Minibinder design against an alphaproteobacterial diacylglyceryl transferase

Target, a diacylglyceryl transferase from Alphaproteobacteria: MSAQLETGIVELGNPLDLVEQFAHANSWPYDRPSEEELAAGVDGHWNRYQLWFVWREDIASLQLSCSLDMKVAEHRFEEACALLARINVRLWLGHFDLCPDDGVLMFRHTQFMGDDSEAARNQIEALVEIALTECERFFPAFMFLLWGGKGPEDALASAMLETVGEA

Starting binder: MSLEEEILEAMFERFEEEMDDPEEREEFYEEAEKFLERAEKHEPSEEDKAMFREMRRMIRELREEER

Predicted starting complex, target first:
Amino acid sequence: MSAQLETGIVELGNPLDLVEQFAHANSWPYDRPSEEELAAGVDGHWNRYQLWFVWREDIASLQLSCSLDMKVAEHRFEEACALLARINVRLWLGHFDLCPDDGVLMFRHTQFMGDDSEAARNQIEALVEIALTECERFFPAFMFLLWGGKGPEDALASAMLETVGEA
Amino acid sequence: MSLEEEILEAMFERFEEEMDDPEEREEFYEEAEKFLERAEKHEPSEEDKAMFREMRRMIRELREEER
Repeated sequence: MSAQLETGIVELGNPLDLVEQFAHANSWPYDRPSEEELAAGVDGHWNRYQLWFVWREDIASLQLSCSLDMKVAEHRFEEACALLARINVRLWLGHFDLCPDDGVLMFRHTQFMGDDSEAARNQIEALVEIALTECERFFPAFMFLLWGGKGPEDALASAMLETVGEA
Repeated sequence: MSLEEEILEAMFERFEEEMDDPEEREEFYEEAEKFLERAEKHEPSEEDKAMFREMRRMIRELREEER
């Protein structure tokens, strides 16, 4: 029995319920170990991405993290950070970061969630699509930097020339 | 030339020019093999397949020379 018809909107409960529905609709393998965490796997062109969602109810925020499955050796941190800065100014949403403790590169975004379930669904779908798109767009830049011997400017330029080429 | 090929070429050029440390060289081989495995699974062209096969042969030969 639903009371939502009487209020005129469907209020948002736990946004991870919507993330789970979205992962299921896309046939992505996922695991939800708690009410506050969900992990999903998405096979992309360059990488099998692992998405982590964390719900913080006390601040009404959903955080998405996406691993590039890349680690940066400590002596390369400054170079990697220079590339991160050049990439991040091009992003409309989210950012790439480098964990100083273990050198892991991730895409990360935290989204404030309102009360409207339909709006939240749209936000979640857009967030996931943007995260995967940006990870796919810039994955080659990180490869050129970390393994291809290119500096930050050349690594980004090399990656952007091919992404303009229309896959 | 595909972006996969450009990345692999850059990797091997750097390897030939810069990698003297045995641990770094092994890490390079592992990363190159991981990259090739992913690239081979994502519908490579016939030209790409031939290049990937050649790169795998080069890695095998380099490892054997180092032992």

All structures here were computer models, and all effects on binding were predicted from them rather than measured.

Round 1. With A10R, E24D and F35L, the model said the interface was much weaker than in the starting design, which remained the parent. The binder's A10, in helix 1, had lain against target F144 and G148, and its F35, in helix 2, against target W46 and M143. E24 had no stable contact. The variant could not be placed reliably, so any cause was an inference: arginine may have crowded a spot suited to alanine, or leucine may have covered less of the hydrophobic surface than phenylalanine.

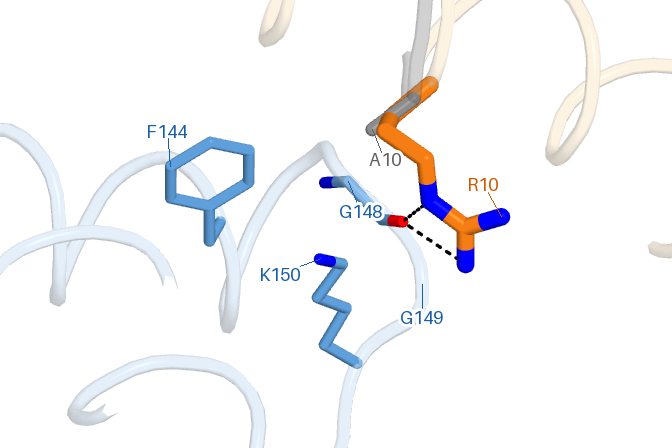
A10R beside target F144, G148, G149 and K150, with the old side chain gray, the new one orange and target residues blue. Here and below, any dashes link polar atoms that lie close in one sampled model; some don't hold up in repeat predictions, and the text doesn't count them.

Round 2. Carrying A10V, M11L and E27Y, the binder was predicted to bind far worse than the parent. Its M11 had reached from helix 1 to target M143 and W147, while E27 met W147 from helix 2. No dependable binding mode emerged. Valine and leucine are hydrophobic but branched, and may have fitted poorly where a small alanine and a flexible methionine had been. The three effects could not be separated.

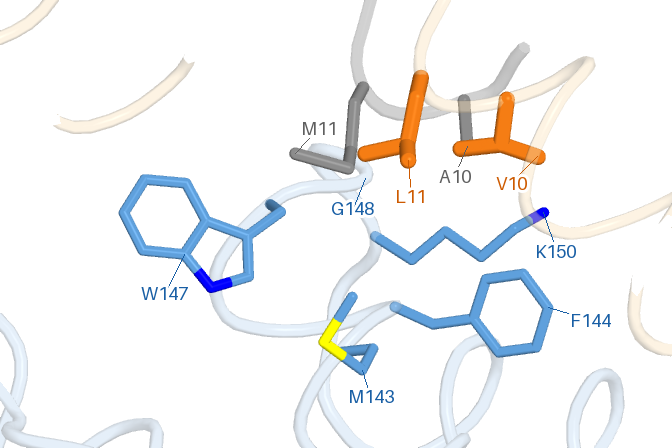
A10V and M11L near target M143, F144, W147, G148 and K150.

Round 3. The modeled complex suggested that E31D, in helix 2, greatly loosened binding. The binder's E31 had rested on target W147. D31 kept that contact and added a hydrogen bond to it, and binder F35 also reached W147. However, binder M11 lost target M143, and binder E27 lost W147. Aspartate holds its charge one carbon closer to the backbone, and the new hydrogen bond apparently did not repay the disturbed packing around it.

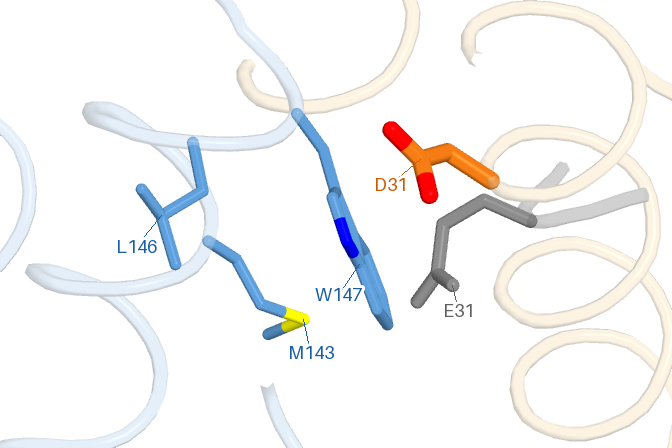
E31D with target M143, L146 and W147.

Round 4. For F28W, the model indicated a stronger interface, and this variant became the parent. The binder's position 28, in helix 2, lay against target W147 both before and after. With no new partner, the likely explanation was that the larger indole ring covered the target's tryptophan more fully.

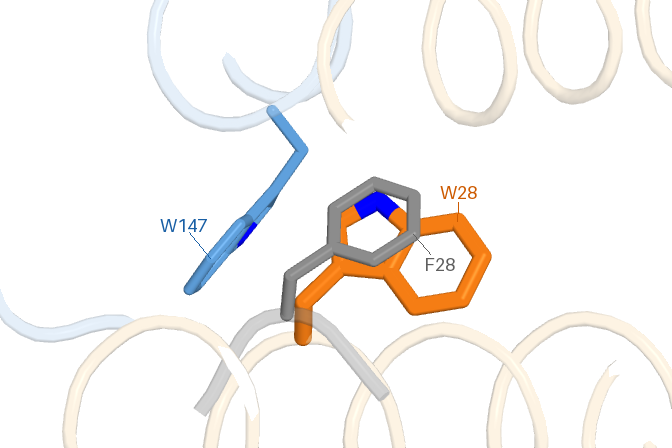
F28W next to target W147.

Round 5. With L3H, E6K and E24K, the binder was expected to bind much worse than the parent. Its L3, early in helix 1, had nestled among target W46, P140, F144 and E162. Of those, H3 kept only W46, and it hydrogen-bonded to the backbone of target A159 and L161. K6 stayed on target F144 but left E162, forming no salt bridge despite the charge reversal, and K24 lost a faint contact with target W147. Trading leucine's hydrophobic packing for polar contacts was a plausible cost, though it was not tested alone.

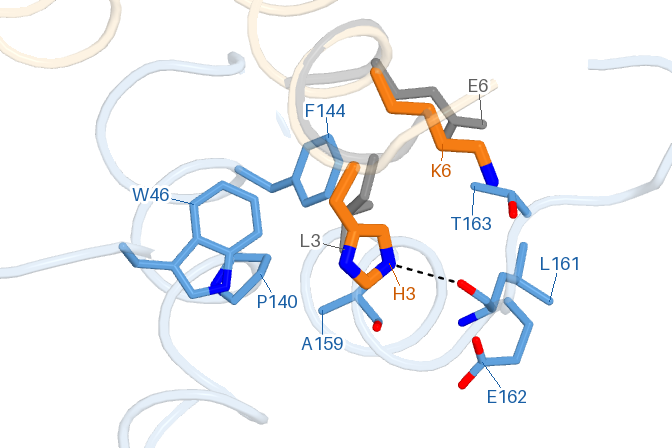
L3H and E6K with target W46, P140, F144, A159, L161 and E162.

Round 6. Modeling of I7A, R14E and E24Q pointed to far looser binding. The binder's I7 had sat amid target W46, P140, M143 and F144, a hydrophobic patch that alanine probably could not fill. Farther along helix 1, R14 had lain over target G148 and G149 and hydrogen-bonded to the backbone of L146. Glutamate should have eased the repulsion with target R76, but could not donate that bond. The variant had no trustworthy placement in which to check these ideas.

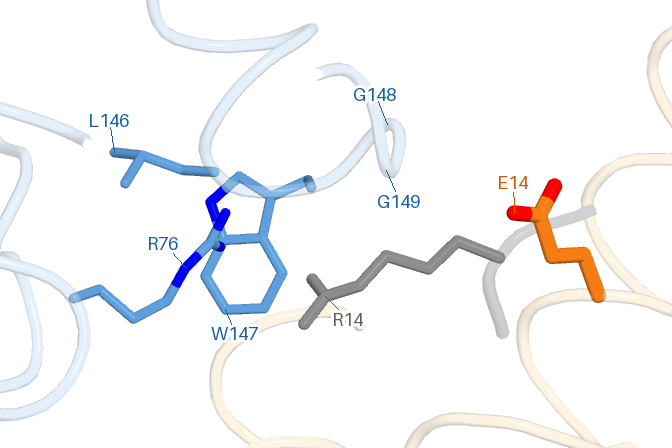
R14E, laid onto the parent's pose, with target R76, L146, W147, G148 and G149.

Round 7. For I7A, R14S and H42S, the model reported a much weaker interface. The binder's H42, in helix 2, had leaned on target H45 and hydrogen-bonded to the backbone of G44 and H45. All three changes shortened an interface side chain, and again the binding mode was unresolved. Sharing I7A with round 6 cast suspicion on that change, but both rounds also replaced R14.

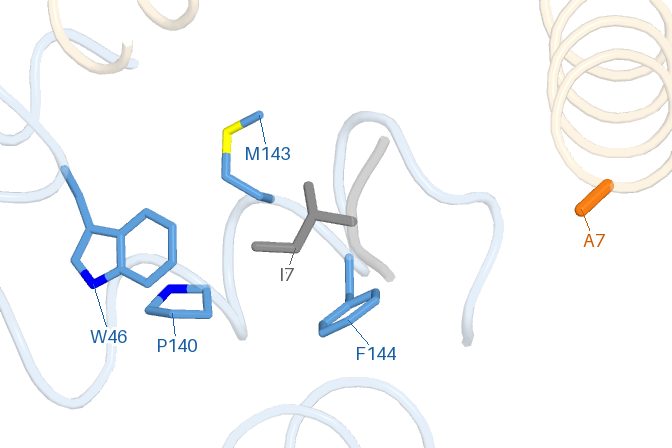
I7A, laid onto the parent's pose, with target W46, P140, M143 and F144.

Round 8. Bearing R14H, E31M and F35Y, the binder was computed to bind far worse than the parent. Its H14 lay on target W147, G148 and G149, without arginine's backbone hydrogen bond or its repulsion with R76. M31 kept target M143 and W147, and Y35 kept W46 and M143. Binder E24 and K34 gained hydrogen bonds to target H75 and N47, respectively, while binder L3 lost target E162. These contacts did not explain so large a drop. One possibility was that tyrosine's hydroxyl was poorly tolerated in the hydrophobic site at position 35.

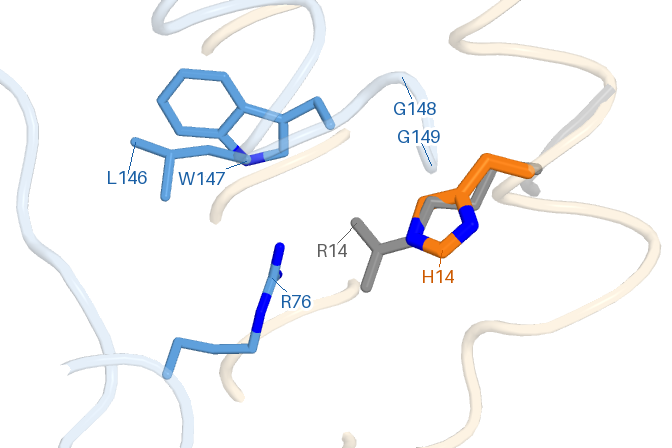
R14H with target R76, L146, W147, G148 and G149.

Round 9. The modeled complex suggested that E65A left binding about the same, and the parent was kept. This binder position, in helix 3, had no lasting contact with the target as either glutamate or alanine.

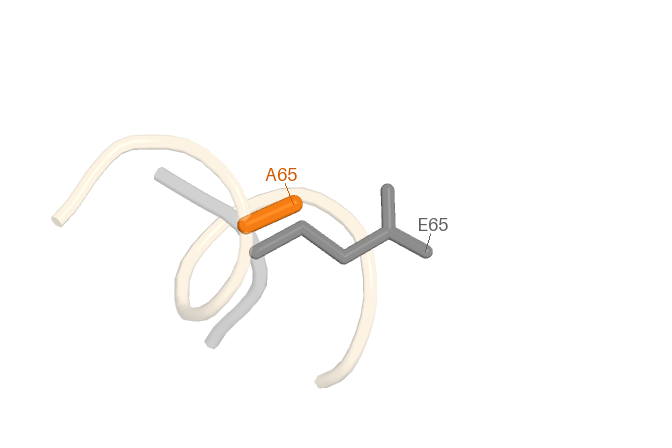
E65A, with no target residue close enough to be drawn.

Round 10. Given R14Y, E31V and M51T, the model said the interface was stronger, and all three were carried forward. The binder's Y14 lay across target W147, G148 and G149, giving up the hydrogen bond to L146 but escaping the like charge of R76. A broad ring suits the exposed backbone of glycines. V31 offered target M143 and W147 a compact, uncharged surface in place of glutamate, while position 51, in helix 3, stayed off the interface. H14 and M31 had touched the same residues in round 8, so the different result may have reflected finer shape or the retention of F35. No single change could be credited.

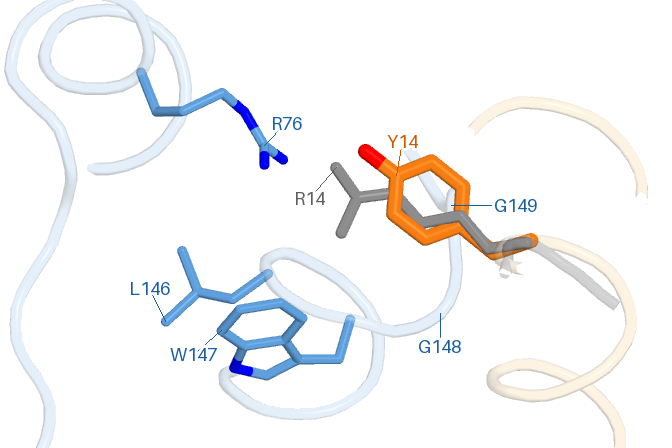
R14Y with target R76, L146, W147, G148 and G149.

Round 11. Carrying M1Q, E37D and P44T, the binder was predicted to bind better than the parent, and replaced it. Its Q1, at the N-terminus, only grazed target E162, where methionine had made no stable contact. Position 37 in helix 2 and position 44 in the following loop had no regular target partner before or after. The contacts did little to explain the gain, which may have come from the binder's own conformation.

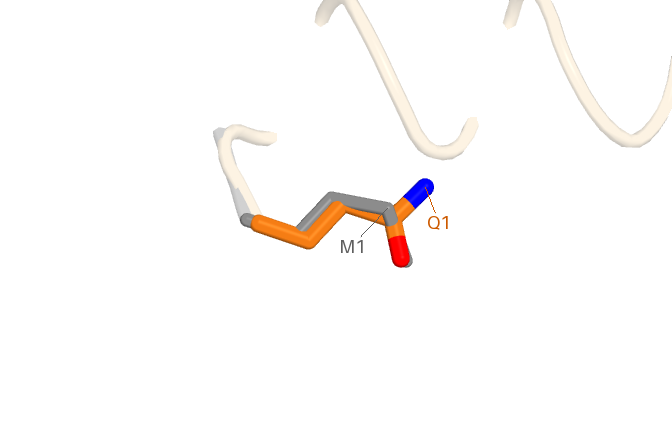
M1Q, with no target residue close enough to be drawn.

Round 12. Judging by the modeled complex, E4P made little difference to binding, and it was not kept. The binder's E4 had hydrogen-bonded to target H45 and rested on W46, and P4 retained only the W46 contact. The hydrogen bond therefore seemed dispensable. Proline was probably tolerated because it sat near the start of helix 1, where it is least disruptive.

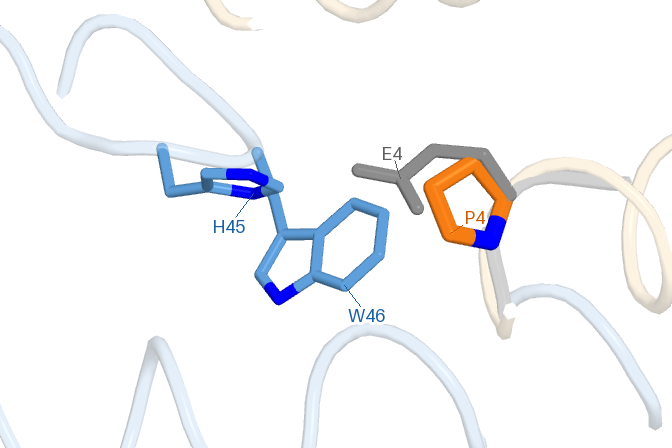
E4P beside target H45 and W46.

Round 13. For E6Q, M19E and K41N, the model indicated a weaker interface. The binder's E6 had touched target E162 despite their like charges, whereas Q6 merely brushed F144. In the loop after helix 1, E19 lost methionine's marginal contact with target W147. Binder K41, in helix 2, had formed a salt bridge with target D43 while sitting near R48, and N41 engaged neither. Losing that bridge may have outweighed any relief from charge repulsion.

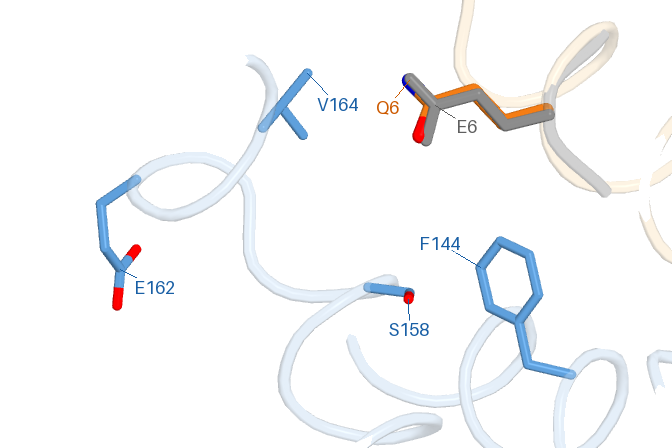
E6Q with target F144, S158, E162 and V164.

Round 14. With I7Y, E24Q and E27Y, the binder was expected to bind much worse than the parent. Its Y7 kept target M143 and F144 and reached W147, but left W46 and P140. Binder M11 and V31 both lost target M143, suggesting that the bulky ring had displaced the surrounding packing. Y27 stayed on target W147, and Q24 lost light contacts with H75 and W147. Binder E6 moved from target E162 to F144 and gained a salt bridge with K150, which evidently did not compensate.

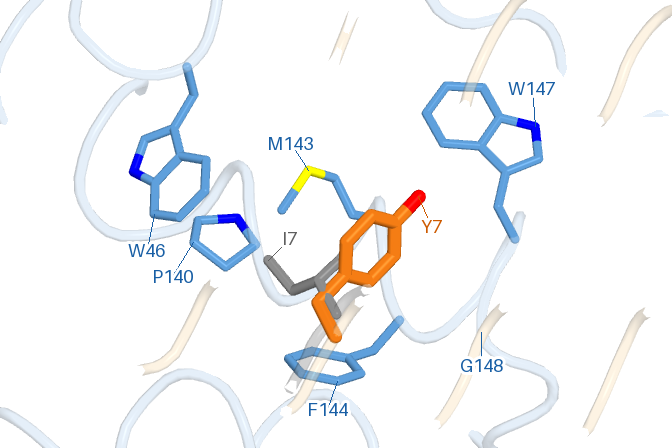
I7Y with target W46, P140, M143, F144, W147 and G148.

Round 15. Modeling of L3Y, M11I and H42Y suggested far looser binding, with no reliable placement on the target. Tyrosine may have been too large for the binder's L3 site by target W46, P140 and F144, or unable to reproduce H42's hydrogen bonds to the target backbone. Isoleucine, like leucine in round 2, put a branched chain where M11 had spanned target M143 and W147. Any of these could have been responsible.

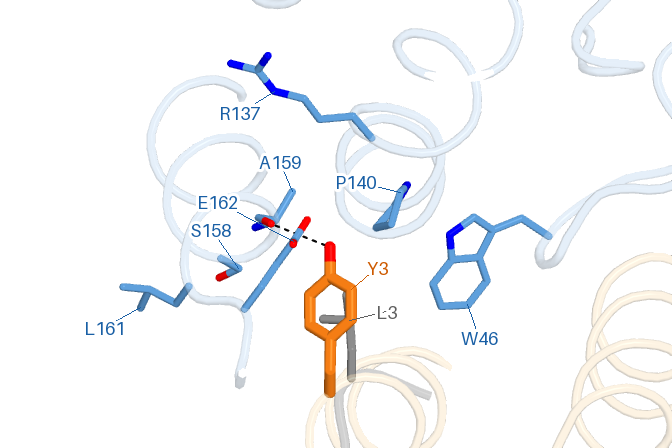
L3Y with target W46, R137, P140, S158, A159, L161 and E162.

Round 16. For E13D, the model said the interface was essentially intact, and the parent stayed. The binder's position 13, in helix 1, had no consistent target contact in either form. The same shortening had been costly at position 31, probably because that residue sat within the interface.

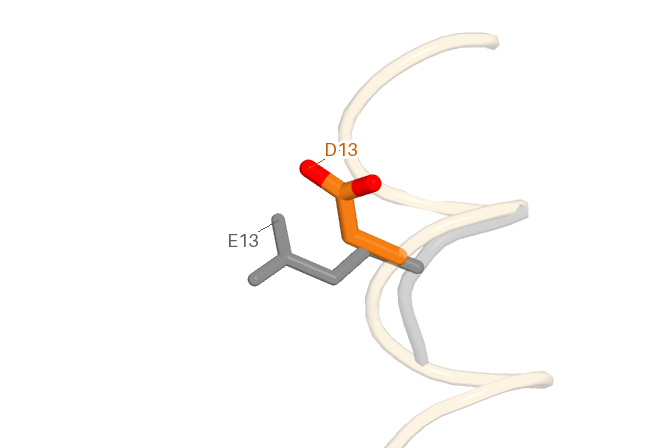
E13D, with no target residue close enough to be drawn.

The best design came from round 11 and carried M1Q, R14Y, F28W, E31V, E37D, P44T and M51T. It had a confidently modeled interface and was predicted to bind far better than the start.

Final binder: QSLEEEILEAMFEYFEEEMDDPEEREEWYEVAEKFLDRAEKHETSEEDKATFREMRRMIRELREEER

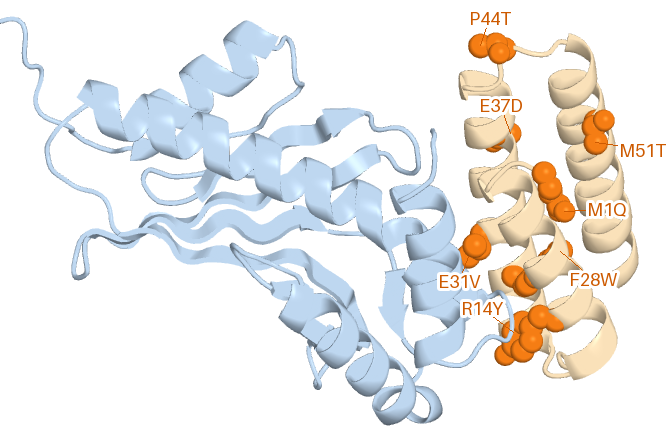
The whole final complex, with the target pale blue, the binder pale orange and side chains that differ from the start as orange spheres.

The predictions favored close hydrophobic packing on target W46, P140, M143, F144 and W147. On the binder's helix 1, that meant medium aliphatic side chains at L3 and I7, a small A10, a flexible M11, and tyrosine at 14 over the target's glycine loop. On helix 2, it meant a large aromatic at W28 and a compact V31 against target W147, with F35 on W46 and M143. At the polar edge, the favored design kept binder K34 paired with target D69, R38 and K41 with D43, and R38 and H42 bonded to the backbone of G44 and H45. Of the retained changes only F28W was tested alone, so the other preferences were less certain.

The predictions argued against aspartate at binder position 31 and, from combined changes only, against shrinking or enlarging I7, enlarging A10, branching M11, or replacing L3, F35 or H42. New hydrogen bonds and salt bridges did not rescue designs that lost hydrophobic packing. Binder positions 4, 13 and 65 each tolerated the one change tried, without a predicted gain.